The target is a DinB family protein from the Bacteroidota/Chlorobiota group, possibly a single domain of a longer chain. Its site is a helical stretch rich in arginine and hydrophobic side chains, bordered by loops.

Target sequence: MTLQHYLEYFDEAMRRTTPLLKSVPPDKTDWKPTDTSFTIGQQMAHMVGAIEVYAHGIARGEWGFDSLRQRFLMNRRTPSITKEDALAKLAEFSALFRAQLQALSEEEFDRGEIFMPQLNGRVPRWRSALFFLEHHHLHKGELFMSLKVLGERVNSLTLYSPQ

Starting binder, an 81-residue minibinder: MSKFEKIFVQYLEDAREVLENGGTAVDLFDAIEKFVNAQEEALAESDDEDDEELKDKIVNAAFAVLEKIFRDKGFPQFTFQ

Co-folded model of the target and the binder:
């Protein structure tokens, strides 16, 4: 996978996240499906915040956490944000992600390794970049299901429609 | 022994039982989550200004134990929430 093709797909994936976030009812961001789940607002914060975390991690090997405690506390302290904040952060952090990865050479992306705490090992950057997309899409699916539980009018057009 | 230390001792027993019974990374994560919840409850009931520092030291120690277990078992680090 080339860096150029990855970034073309990344841009498309981020554009498709926008309609899903826009579908969130503004009065339900503190709702959660179970006692152990993120609220919808926390889910949005986690989704968009991960873009920034992975941008720094993939580009520089700097994840913003270097212990299991810091990662555990990061999750516990995830704020429940508004959809307006989530949309703004999606735009801001997507631009950051693109800029950070765009600065890599194709060789650095394909063969350059970083330590990835999520996998407890060193991986080439392209593998970590794919893991970010796996993570992002997982959380889109979780948010989509939460909206359906709330009775919101969402379907595959919400997930896959062009911007 | 303070309430915070008693909760830590209970965590060490819980983690040992998980390991002895062939428990998973999820079971260990449940044990540390239960421990952290209990520490936060104990702090919320405390009127001693020094208890936050004591709690922080104990929480650090509990996570040091968990990290060693994860390294020894080869469990992946994760933030899947």
């Amino acid at each position: 996978m080339t860096l150029q093709h990855y970034l073309e797909y990344f841009d498309e994936a981020m554009r498709r996240t926008t309609p899903l976030l826009k579908s969130v009812p503004p009065d339900k961001t503190d709702w959660k499906p179970t006692d152990t789940s993120f609220t919808i607002g926390q889910q949005m914060a986690h989704m968009v915040g991960a873009i920034e975390v992975y941008a720094h991690g993939i580009a520089r090997g700097e994840w913003g956490f270097d212990s299991l405690r810091q990662r555990f506390l990061m999750n516990r302290r995830t704020p429940s944000i508004t959809k307006e904040d989530a949309l703004a952060k999606l735009a801001e952090f997507s631009a950051l992600f693109r800029a950070q990865l765009q600065a890599l050479s194709e060789e650095e992306f394909d063969r350059g390794e970083i330590f990835m705490p999520q996998l407890n090992g060193r991986v080439p950057r392209w593998r970590s970049a794919l893991f970010f997309l796996e993570h992002h899409h997982l959380h889109k699916g979780e948010l989509f299901m939460s909206l359906k539980v709330l009775g919101e009018r969402v379907n595959s057009l919400t997930l896959y429609s062009p911007q | 022994m303070s309430k915070f230390e008693k909760i830590f001792v209970q965590y060490l027993e819980d983690a040992r039982e998980v390991l002895e019974n062939g428990g998973t990374a999820v079971d260990l994560f449940d044990a540390i989550e239960k421990f952290v919840n209990a520490q936060e409850e104990a702090l919320a009931e405390s009127d001693d200004e020094d208890d936050e520092e004591l709690k922080d030291k104990i929480v650090n120690a509990a996570f040091a134990v968990l990290e060693k277990i994860f390294r020894d078992k080869g469990f992946p680090q994760f933030t899947f929430q």

At the outset, the binder's second helix meets target Phe72 and Arg76, and its third helix covers target Leu68, Arg69 and Phe72. Its C-terminal tail trails over target Leu68, Arg71 and Phe38. All structures and binding effects here are computed estimates that only experiments could confirm. Each mutant carries one swap in the binder and is compared with the parent sequence, meaning the best design up to that point.

Leu66Pro replaces a third-helix leucine that packs against target Leu68. Binding is predicted to be impaired, and no reliable docked structure emerges. Proline lacks a backbone NH and probably distorts the helix.

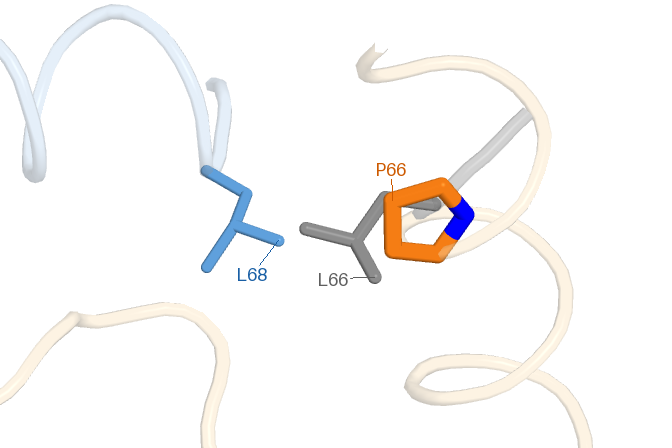
Leu66Pro beside target Leu68, with the old side chain in gray, the new one in orange and target residues in blue. In every panel, a dashed line is a polar contact in that particular model; the description keeps to bonds found in a majority of the models.

Glu67Ile changes the next residue, which rests on target Leu68 and hydrogen-bonds to its backbone. The predicted affinity trails that of the parent sequence, and the binder again has no convincing placement. Isoleucine's side chain cannot make that hydrogen bond, a likely cause.

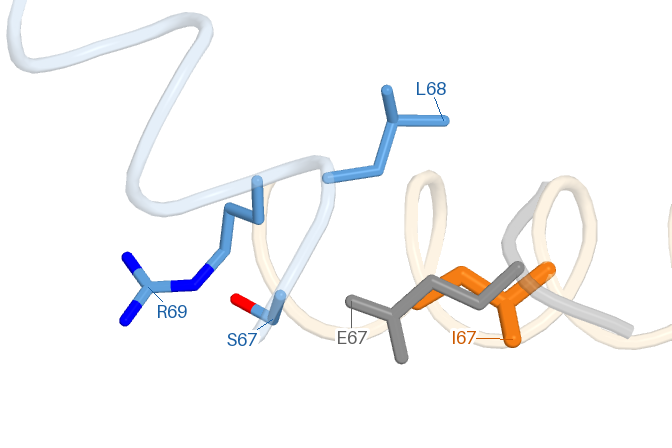
Glu67Ile with target Ser67, Leu68 and Arg69.

Gln77Leu alters a tail residue that leans on target Leu68. The mutant is expected to bind more tightly and becomes the parent sequence. Leu77 packs against target Phe115, Pro117 and Asn120, and its backbone hydrogen-bonds to that of Pro117. Binder Phe70 and Phe75 gain backbone hydrogen bonds to target Asn120, and binder Phe78 reaches target Gln118. A nonpolar side chain seems to anchor the tail on this second patch.

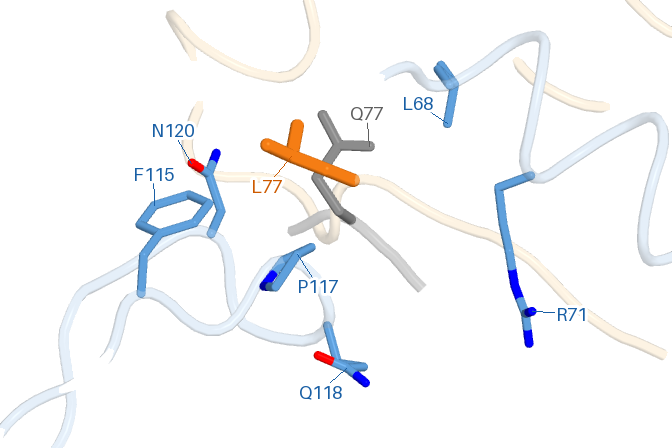
Gln77Leu among target Leu68, Arg71, Phe115, Pro117, Gln118 and Asn120.

Asp56Ser swaps a third-helix aspartate that forms a salt bridge with target Arg69. As modelled, this weakens the interface. Serine only grazes the arginine and, being neutral, presumably cannot replace the charge pairing.

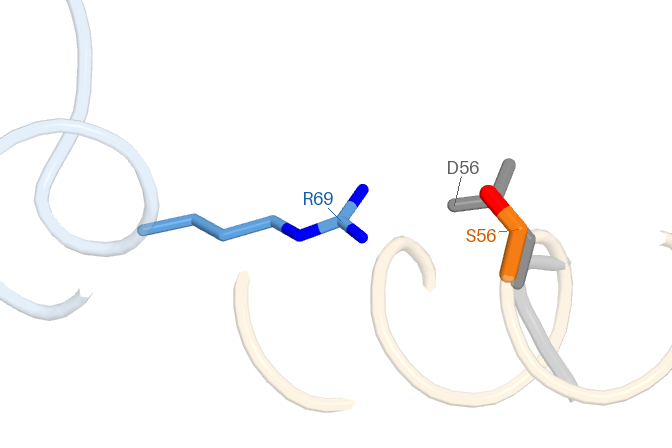
Asp56Ser opposite target Arg69.

Phe75Leu falls in the tail, at a residue linked to target Asn120 by a backbone hydrogen bond. Predicted binding is about unchanged, so the parent sequence stays. Leu75 scarcely reaches Asn120, binder Phe70 loses its bond there, and binder Leu77 slips off target Phe115 and Pro117. These losses leave it unclear why the swap is tolerated.

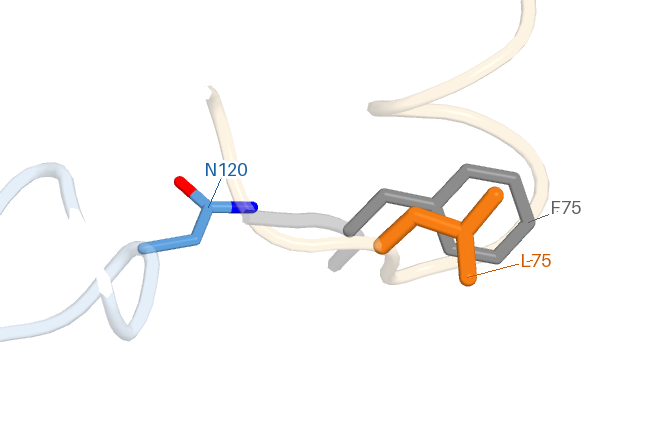
Phe75Leu near target Asn120.

Phe80Arg replaces a ring near the binder's C-terminus that packs on target His135. The computed affinity falls below the parent's. Arg80 merely brushes target Thr36 and Asn75, and binder Leu77 loses target Phe115. A flexible, charged side chain is probably a poor substitute for a ring against the histidine.

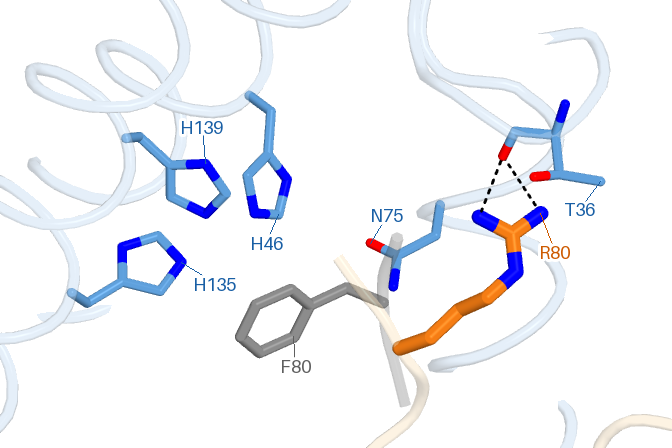
Phe80Arg with target Thr36, His46, Asn75, His135 and His139.

Phe78Trp enlarges a tail residue lying against target Arg71 and Gln118. This mutant is predicted to bind far more tightly, and it is carried forward with Leu77. Trp78 keeps both contacts and adds target Val53, Trp63, Phe65, Met74 and Pro117. The indole appears to fill a largely hydrophobic pocket that phenylalanine only partly occupies. In the second helix, binder Glu33 gains a salt bridge to target Arg76, and binder Val36 moves from target Phe72 to Leu73 and Arg76.

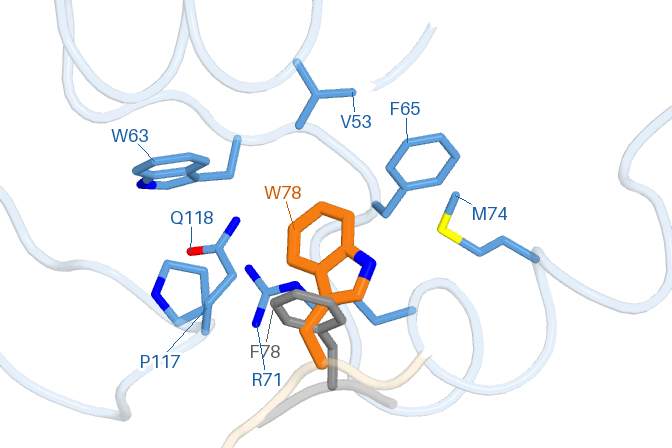
Phe78Trp among target Val53, Trp63, Phe65, Arg71, Met74, Pro117 and Gln118.

Glu40Met changes a second-helix glutamate that is salt-bridged to target Arg76. The modelled interface is about as strong as before, and the swap is not kept. Met40 makes no lasting contact, so the bridge seems dispensable, perhaps because binder Glu33 also pairs with that arginine.

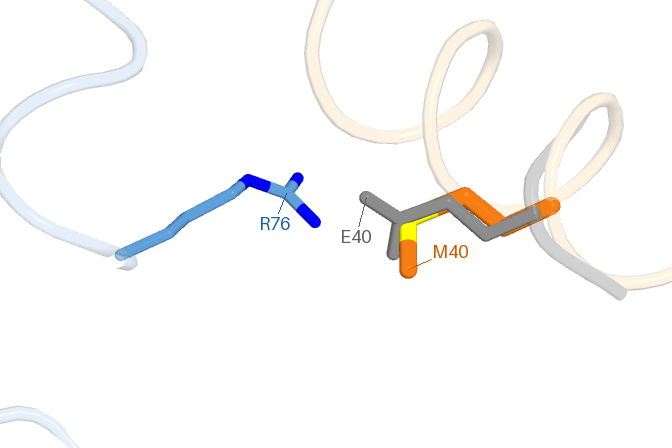
Glu40Met near target Arg76.

Glu67Leu returns to the glutamate that packs on target Leu68 and bonds to its backbone. Predicted binding is severely impaired. Leu67 hardly meets Leu68, and binder Val36 and Phe63 lose target Leu73. Leucine suits a helix better than isoleucine does, so the two results together point to the missing hydrogen bond.

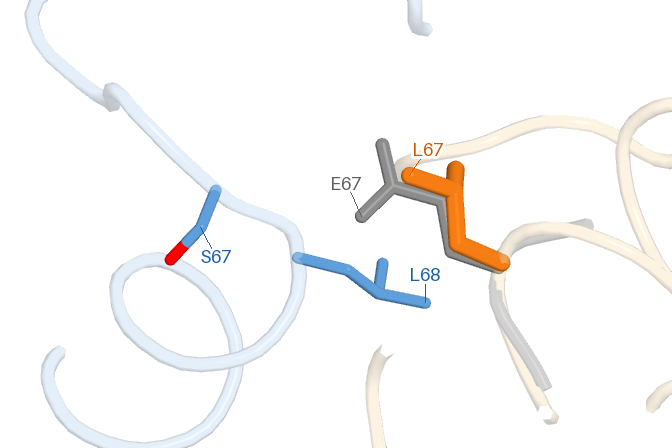
Glu67Leu beside target Ser67 and Leu68.

Leu77Val shortens the tail residue that now touches target Leu68, Phe115, Pro117 and Asn120. The estimated affinity drops far below the parent's. Val77 retains only Leu68, the backbone bond to Pro117 disappears, and the binder shifts on the target. With the earlier glutamine, this suggests that the position needs both nonpolar character and reach.

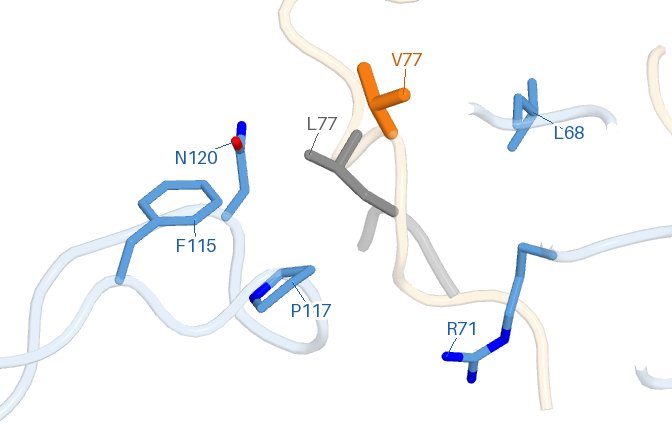
Leu77Val with target Leu68, Arg71, Phe115, Pro117 and Asn120.

Pro76Tyr swaps a tail proline that only skims target Phe72, Pro117, Gln118 and Asn120. The mutant is expected to bind much less tightly. Tyr76 does pack on Asn120, but binder Val36 and Phe63 lose target Leu73, and binder Leu66 loses target Phe72. Proline's rigidity may hold the tail in the shape its neighbors need.

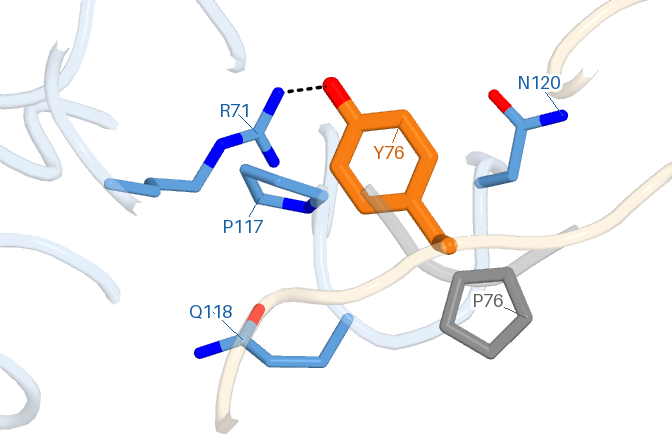
Pro76Tyr with target Arg71, Pro117, Gln118 and Asn120.

Phe75Arg revisits the residue with a backbone hydrogen bond to target Asn120. In the prediction, the interface weakens sharply. Arg75 finds no stable partner, the binder shifts, and helix contacts with target Leu73 are lost. Since leucine is tolerated here, hydrophobic character may be what keeps the tail arranged.

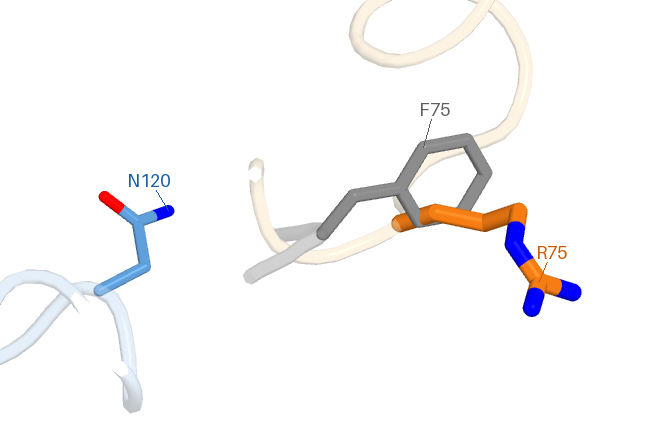
Phe75Arg near target Asn120.

Glu40Arg reverses the charge of the residue paired with target Arg76. Computed binding is much poorer. Arg40 has no consistent contact, and binder Val36 loses target Leu73 and Arg76. Methionine gives up the same salt bridge at little cost, so repulsion from Arg76 is the likelier explanation.

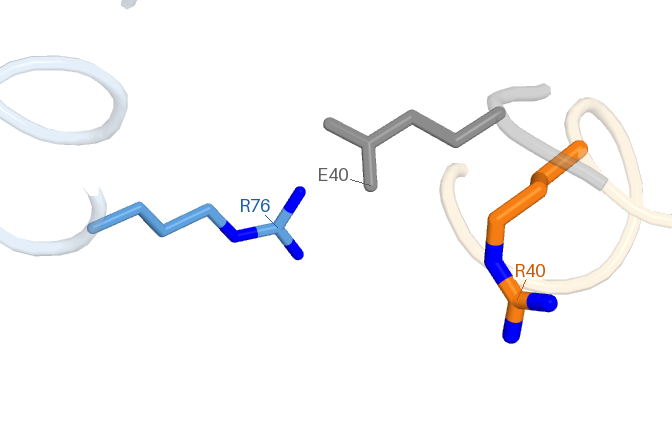
Glu40Arg opposite target Arg76.

Leu66Phe puts a ring at the helix position now packing on target Leu68 and Phe72. The predicted affinity roughly equals the parent's, and leucine stays. Phe66 keeps only Leu68, which binder Phe70 also reaches, while binder Glu33 and Val36 lose target Arg76. The position seems to accept either hydrophobic side chain provided the helix is intact.

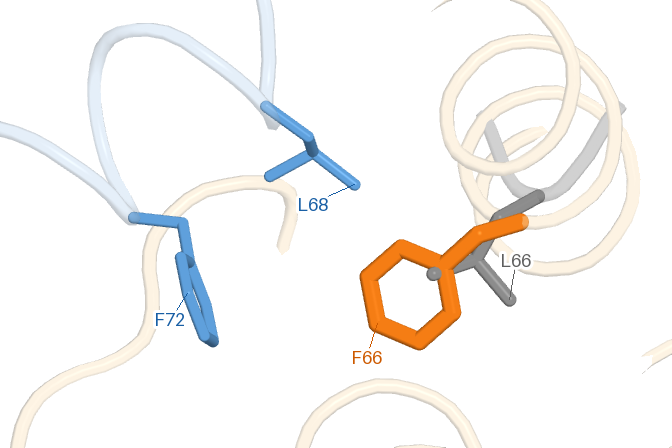
Leu66Phe with target Leu68 and Phe72.

Thr79Leu changes a tail residue that rests on target Phe72 and makes a backbone hydrogen bond to target Asn75. The mutant is expected to bind about as well as the parent sequence and is not adopted. Leu79 keeps Phe72 but lacks the hydrogen bond, so any benefit from its larger nonpolar surface may be offset.

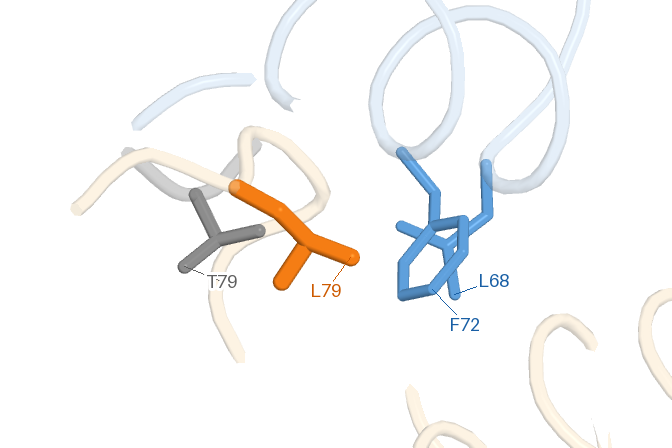
Thr79Leu with target Leu68 and Phe72.

Thr79Trp replaces the same threonine, with its contacts to target Phe72 and Asn75. As modelled, this strengthens the interface, and the swap is kept. Trp79 preserves both contacts and adds target Leu68. Its broad ring probably covers more hydrophobic surface than threonine or leucine can, outweighing the loss of binder Glu33 and Val36 contacts with target Arg76.

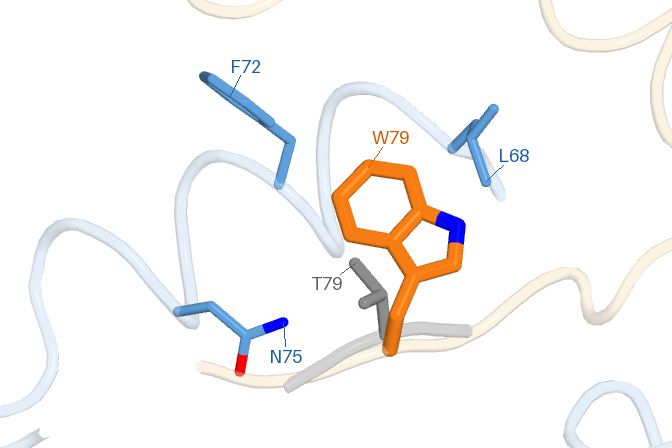
Thr79Trp with target Leu68, Phe72 and Asn75.

The best design combines Gln77Leu, Phe78Trp and Thr79Trp. It is predicted to bind far better than the starting binder, with a confidently modelled interface.

Final sequence: MSKFEKIFVQYLEDAREVLENGGTAVDLFDAIEKFVNAQEEALAESDDEDDEELKDKIVNAAFAVLEKIFRDKGFPLWWFQ

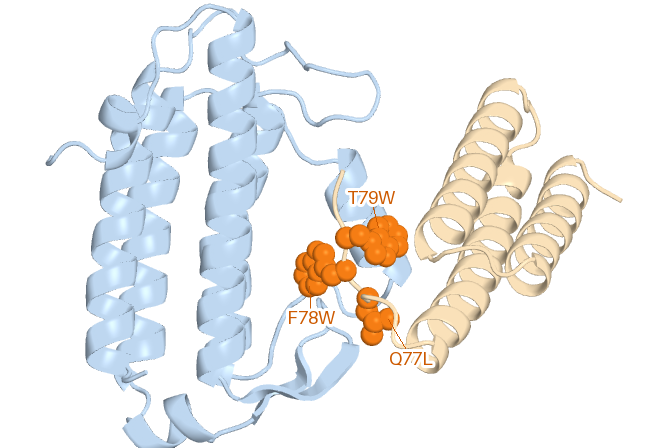
The whole final complex, with the target in pale blue, the binder in pale orange and the side chains that differ from the start as orange spheres.

For this target, the predictions favor a binder whose tail carries large hydrophobic side chains. Leucine at 77 reaches target Phe115 and Pro117, and tryptophan at 78 occupies the pocket lined by target Val53, Trp63, Phe65 and Met74. Tryptophan at 79 covers target Leu68 and Phe72, while phenylalanine at 80 sits against target His46, His135, Leu138 and His139. A hydrophobic residue at 75 and proline at 76 appear to support this arrangement.

On the helices, the predictions favor Asp56 against target Arg69, Glu67 bonding to the backbone of target Leu68, and leucine or phenylalanine at 66. Binder Phe29, Val36, Asn37, Val59, Asn60 and Phe63 also line the interface, though no swap tests them, and position 40 can be acidic or neutral. The predictions argue against arginine at 40, 75 or 80, serine at 56, proline at 66, aliphatic residues at 67, tyrosine at 76, and a side chain as short as valine at 77.